# Varying an antibody against a phage transcriptional regulator

The target is a phage transcriptional regulator from Bacillaceae.

Target sequence: MEYKCRLRVILAEKEIKHGDFAKQINTSAAAFSSIVNNHTLPSFETTYKISEVLEMDIKEIWVRIRNDL

Starting antibody Fv, with the heavy and light chains each numbered sequentially: VH: QVQLVQSGAEVKKPGASVKVSCKASGYIFTNFRINWMRQAPGQGLEWMGWINPDSRKTTYADKFQGRVTFTLDTSISTAYMELSRLRSDDTAVYYCARLQLNLIGVTGDDYIWGQGTLVTVSS VL: DVVMTQSPLSLPVTLGQPASISCRSSQSLLNIFGLTKLHWYLQKPGQSPQLLIYLASNRVSGVPDRFSGSGSGTDFTLKISRVEAEDVGVYYCMQSFQSPYTFGQGTKLEIK

Predicted starting complex, target first:
């Protein structure tokens, strides 16, 4: 995965439960778990919704992983 | 306990600048925008803009663009608002506030305003 | 700029009676994600403003349940089911739909 999702850290620091957040952004628990665990990237629409709800830039939430090979 | 503690009252002459500080405690400073508002005596509230401490991105209300600068010192969890070329109608109480208005289920501590800083501009 | 218009500007109320404050925006405050970016603040005498209601209808934790917010689009209402002495102050609606964020003129609630 070229990007690392920081939602686990961000939600913990904001003291928001994963289930409550997933409900607010209208995302199933399974889909949200996949996003948080870096198994999938969300859709464009879901990415922007998460950014709006958290009041954070997308680049603060998904950090690009750089590999020097 | 989340707190925003502002610097003390200031008296300035027209044409001067003022720099108001806002020290945050009880939370991770870089996780929340700091908003600045003001309230002239006997008047309503006016939003001036916000700064994102993580990205350093700022947004200024057009009315203040070119006269106001938001800065911060993350090492001491402090935000600053500097207003230049002061006029008598800049006399107001200036507030900093931590707002998280889009996220449902956040506790009341996430909506904290500083105590306010009176800036008086008089000749 | 989005203009926020409150009515009434002065609201004398008898203790224990209901109160209602109206706020109208010059444009819809509903964004494309379904957030209604309208909030209600109370500024008690000599204090900083405190948030009561956010996103039109969500009561801040610790705010008494006698406060409720409703409305969508451009017309919004804050209701107090039974006014108590501690409710005295100036009420502001505020929009965060677009920059600059703007407040209504304020509604001064007082006990008659």

All structures and binding effects here are model predictions, so experiments might show something different.

1. Does the heavy I104→P variant bind the target less well than the starting design? Yes, it is predicted to bind less well. Heavy I104, in CDR-H3, rests against target Q24 and hydrogen-bonds to it through the backbone. Proline has no backbone NH and restricts a loop's shape, either of which could upset this arrangement, though the variant has no reliable structure to check. The starting design remains the current lead.

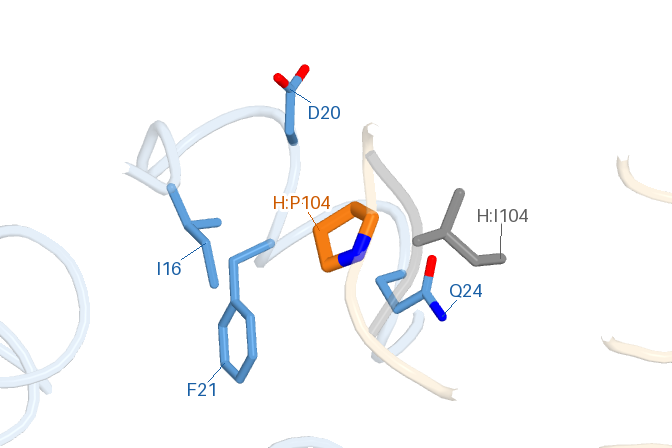
Heavy I104→P near target I16, D20, F21 and Q24, with the old side chain in gray, the new one in orange and target residues in blue. Here and below, any dashes link polar atoms that lie close in one sampled model; some don't hold up in repeat predictions, and the text doesn't count them.

2. How would heavy Q100→L change the interaction with the target? It would be expected to weaken it. Heavy Q100, also in CDR-H3, hydrogen-bonds to target K14 and the backbone of target L54. Where the leucine sits is uncertain, but its side chain can form neither bond, which plausibly explains the loss.

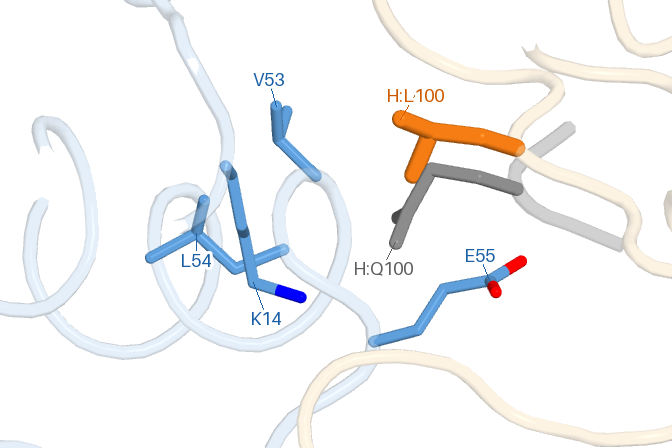
Heavy Q100→L beside target K14, V53, L54 and E55.

3. Does heavy R33→N/G105→A compromise recognition of the target? Yes, predicted recognition suffers. Heavy R33, in CDR-H1, lies against target E55, while heavy G105, in CDR-H3, only grazes target I16. Asparagine removes a positive charge beside an acid, and alanine may limit the loop's freedom. With no dependable structure and both changes made together, the cause stays open.

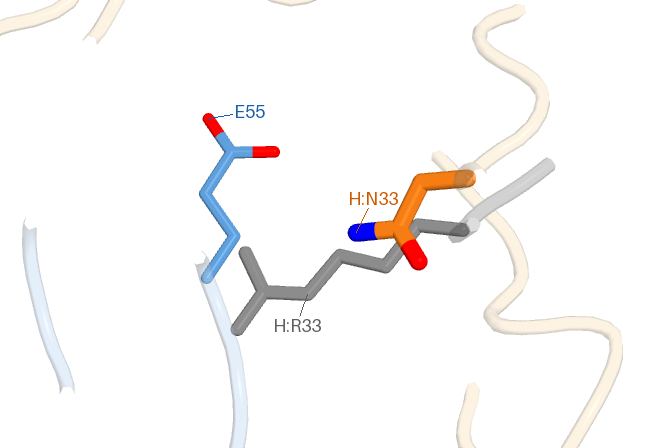
Heavy R33→N beside target E55.

4. Does heavy K57→Y/light F33→E weaken or strengthen binding? It weakens predicted binding. Heavy K57, in CDR-H2, just reaches target D57, and light F33, in CDR-L1, nestles against target Y48, K49 and E52. The variant cannot be placed with confidence, but removing a positive charge and adding a negative one probably suits this acidic surface poorly. The starting design is still the current lead.

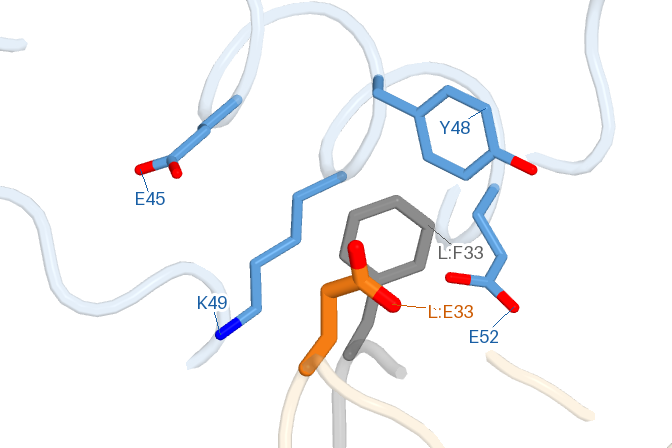
Light F33→E among target E45, Y48, K49 and E52.

5. Is complex formation favored or disfavored by heavy D110→Y/light N31→S? It is favored in the prediction. Heavy D110, in CDR-H3, has no lasting contact with the target, whereas tyrosine reaches the backbone of target K14 with a hydrogen bond. In CDR-L1, serine keeps the hydrogen bond that asparagine makes to target E52. Elsewhere, heavy S55 gains a hydrogen bond to target E60, and heavy D54 stops pressing against that like charge. The tyrosine's reach may help, but this step cannot divide the credit. Both changes are carried forward.

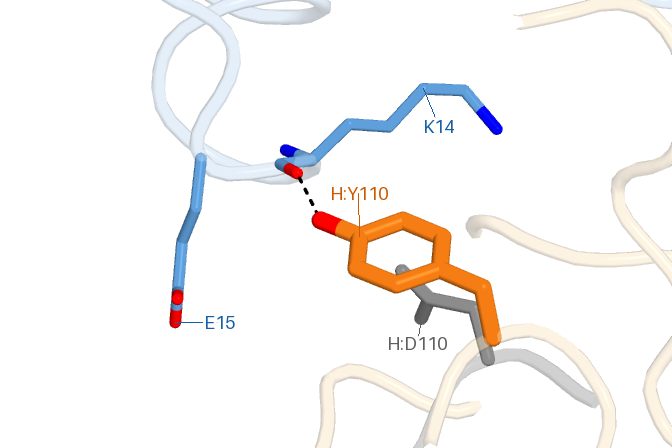
Heavy D110→Y beside target K14 and E15.

6. Does the heavy S55→N/Q100→H variant gain or lose affinity compared with the current lead? Neither; computed affinity is about the same. At heavy 55, in CDR-H2, asparagine preserves serine's hydrogen bond to target E60. Histidine trades glutamine's bonds to target K14 and L54 for one to the backbone of target V53, and leans on target L54 and E55. Heavy N31, R33 and N52 lose hydrogen bonds too, so gains and losses may cancel. Neither change is kept.

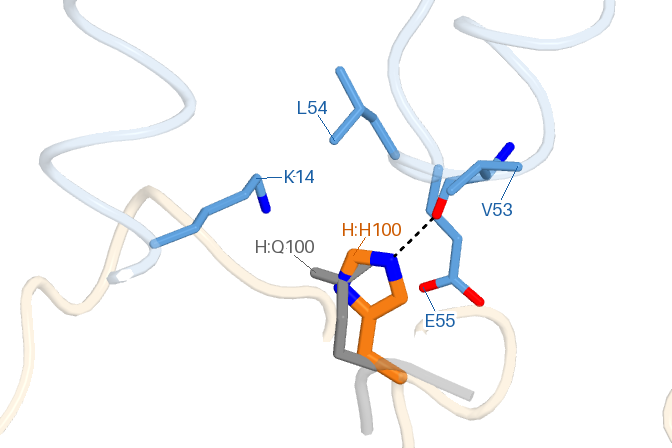
Heavy Q100→H beside target K14, V53, L54 and E55.

7. Does the heavy S55→I variant bind less well than the current lead? No, it is predicted to bind better. Serine's hydrogen bond to target E60 gives way to isoleucine lying against target D57 and E60. Even acidic side chains have carbon stems, and covering them may be worth more than a hydrogen bond that competes with water. Heavy I55 joins the current lead.

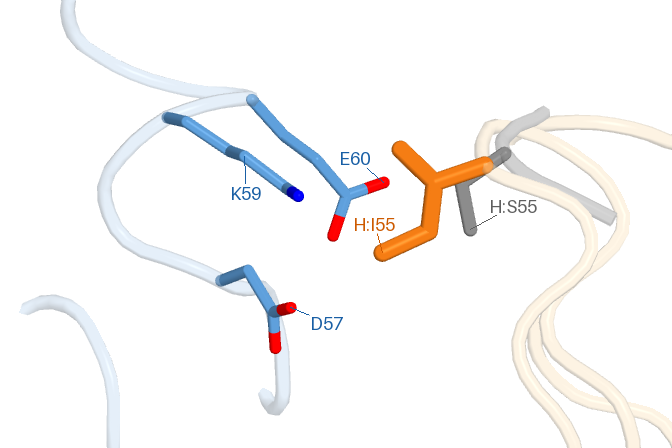
Heavy S55→I near target D57, K59 and E60.

8. How would heavy K57→Y alone change the interaction? It would weaken it, according to the prediction. In the current lead, the lysine forms a salt bridge with target D57, which tyrosine merely brushes. Heavy R33 picks up a bridge to that aspartate, but this apparently does not compensate, and heavy N31 loses contacts with target E13 and K14. The lysine stays.

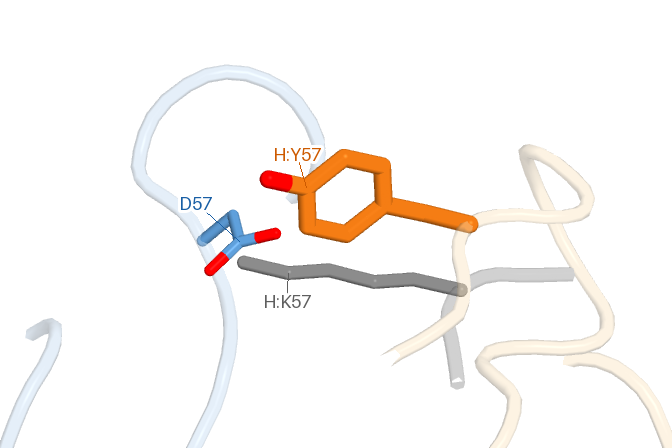
Heavy K57→Y beside target D57.

9. Does heavy R33→N/Q100→Y compromise recognition? Yes, modelled recognition is severely compromised. Heavy R33 lies along target E55 and hydrogen-bonds to its backbone, while the shorter asparagine hardly reaches it. Tyrosine keeps glutamine's bond to the backbone of target L54 and rests on target L54 and E55, but loses the bond to target K14. Other hydrogen bonds shift as well, suggesting a wider disturbance that cannot be assigned to either change alone. The pair is dropped.

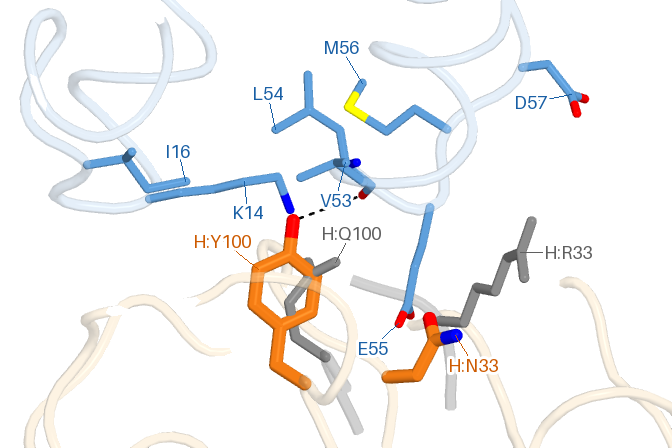
Heavy R33→N/Q100→Y with target K14, I16 and V53 through D57.

10. Does light F33→E on its own weaken or strengthen binding? It greatly weakens predicted binding. The phenylalanine covers target Y48, K49 and E52. Glutamate still touches the latter two and adds a backbone hydrogen bond with target K49, but it loses target Y48 and brings a negative charge close to target E52. Lost aromatic packing and repulsion probably both contribute, and the phenylalanine stays.

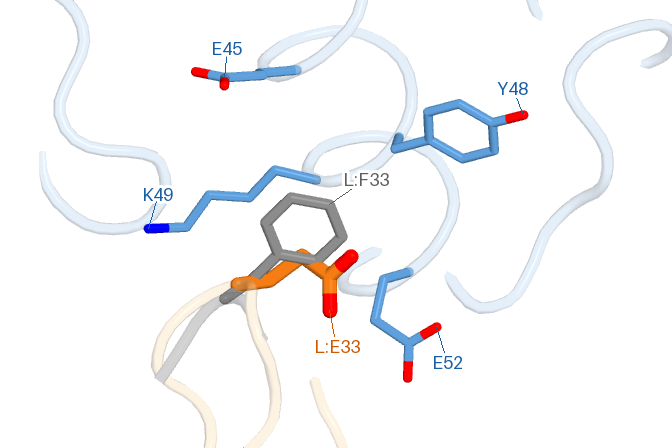
Light F33→E beside target E45, Y48, K49 and E52.

11. Is complex formation favored or disfavored by heavy I28→T? Neither; it is predicted to be essentially unaffected. Both side chains sit against target E13 from CDR-H1, and both branch at the beta carbon, which may be all this contact needs. The current lead keeps isoleucine.

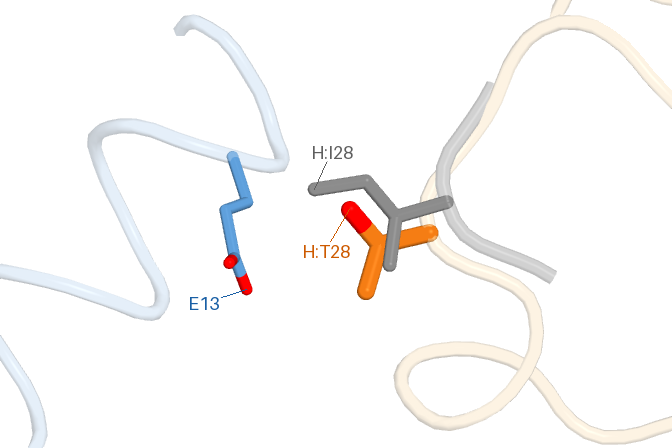
Heavy I28→T beside target E13.

12. Does the light S31→T variant gain or lose affinity compared with the current lead? It loses computed affinity. Serine hydrogen-bonds to target E52, as asparagine does in the starting design, while threonine only rests against it. The extra methyl group may keep the hydroxyl from turning toward the carboxylate. Serine is retained.

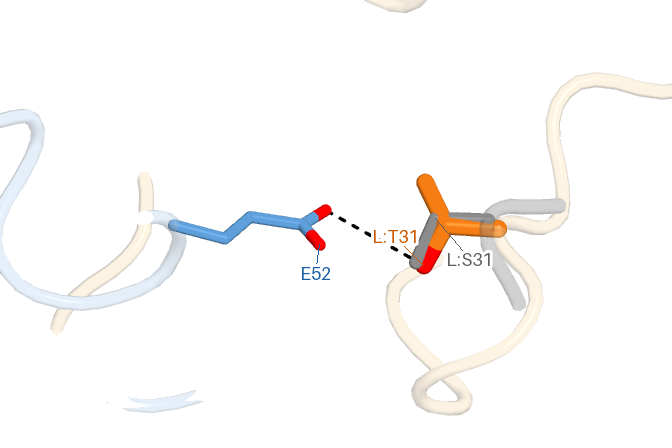
Light S31→T beside target E52.

13. Does the heavy I55→H variant bind less well than the current lead? Yes, far less well in the prediction. Histidine touches and hydrogen-bonds to target E60, but gives up isoleucine's contact with target D57, and heavy N102 loses a backbone hydrogen bond with target E55. Together with step 7, this suggests that nonpolar fit matters more here than a hydrogen bond. Isoleucine stays.

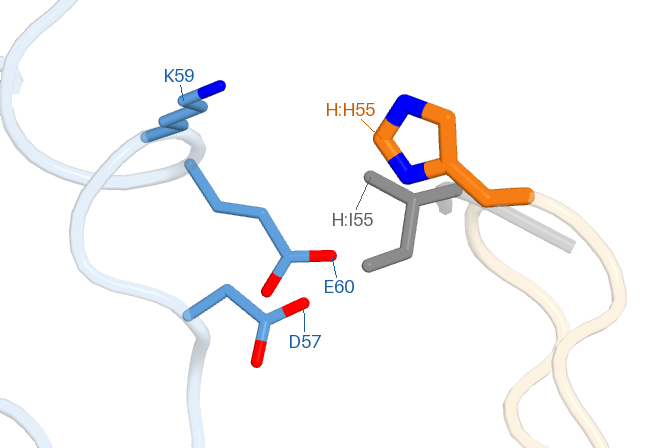
Heavy I55→H near target D57, K59 and E60.

14. How would heavy N31→A change the interaction? It would be expected to strengthen it. This CDR-H1 residue loses its hydrogen bond to target E13, yet still sits against it and keeps its backbone hydrogen bond with target K14. Nearby, heavy R33 gains a salt bridge with target E55, perhaps because the smaller side chain lets the loop settle differently. The alanine is carried forward.

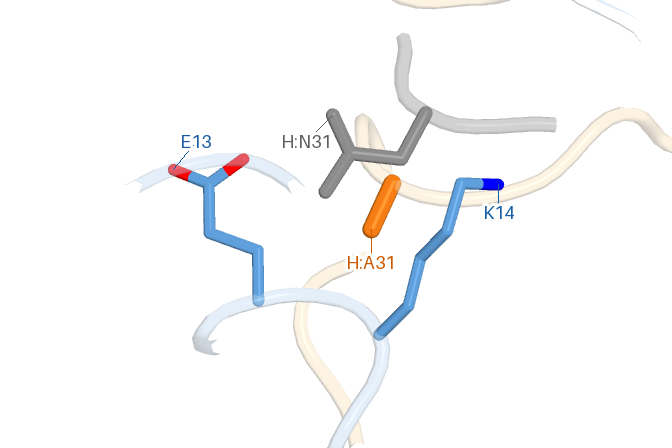
Heavy N31→A beside target E13 and K14.

15. Does heavy A31→E/K57→H compromise recognition? Yes, predicted recognition falls sharply. Glutamate keeps alanine's contacts and forms a salt bridge with target R6, but also puts its charge next to target E13. Histidine reduces lysine's salt bridge with target D57 to a hydrogen bond, and heavy R33 loses its bridge to target E55. Both changes make the antibody more negative against an acidic surface, a likely cost, although their shares cannot be separated. Neither is kept.

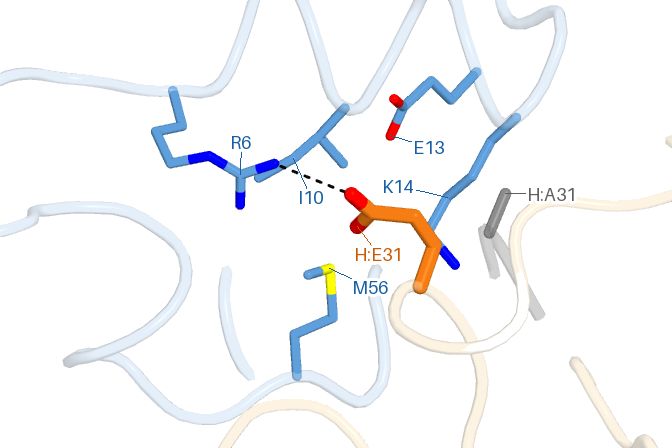
Heavy A31→E among target R6, I10, E13, K14 and M56.

The best design overall comes from step 14 and carries heavy N31→A/S55→I/D110→Y with light N31→S. It is predicted to bind far better than the starting design, with moderate confidence in the modelled interface.

Final sequence: VH: QVQLVQSGAEVKKPGASVKVSCKASGYIFTAFRINWMRQAPGQGLEWMGWINPDIRKTTYADKFQGRVTFTLDTSISTAYMELSRLRSDDTAVYYCARLQLNLIGVTGDYYIWGQGTLVTVSS VL: DVVMTQSPLSLPVTLGQPASISCRSSQSLLSIFGLTKLHWYLQKPGQSPQLLIYLASNRVSGVPDRFSGSGSGTDFTLKISRVEAEDVGVYYCMQSFQSPYTFGQGTKLEIK

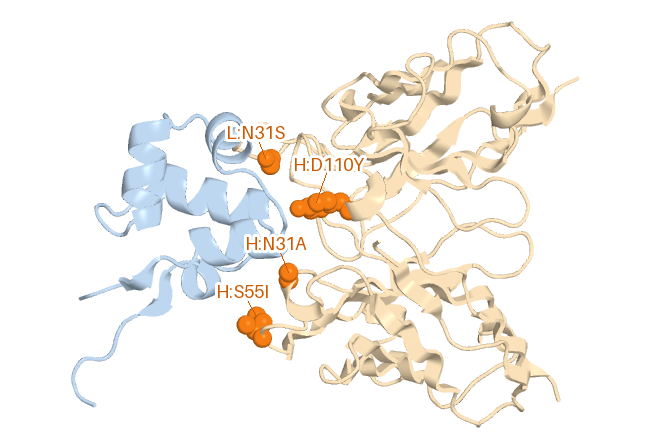
The whole final complex, with the target in pale blue, the antibody in pale orange and the side chains that differ from the start as orange spheres.

So what does this target want from a binder? The predictions favor a CDR-H3 that combines nonpolar packing with hydrogen bonds. Heavy L103 covers target I16, F21 and V53, while the backbones of heavy N102 and I104 hold target Q24. Heavy 100 appears to need a polar side chain such as glutamine, and histidine is tolerated in the pairing tried. Tyrosine at heavy 110 reaches the backbone of target K14, though its benefit is seen only together with light S31.

Around that loop, the predictions favor meeting the target's acids with positive charges: heavy R33 at target E55, heavy K57 at target D57 and light K37 at target E52. They also favor an aromatic ring at light 33, a compact hydrogen-bond donor at light 31, a small residue at heavy 31 and an aliphatic one at heavy 55. Heavy 28 accepts either isoleucine or threonine.

The same predictions argue against proline at heavy 104, leucine at heavy 100, histidine at heavy 55 and threonine at light 31. More broadly, they discourage removing positive charges from the interface or placing new acids beside the target's own.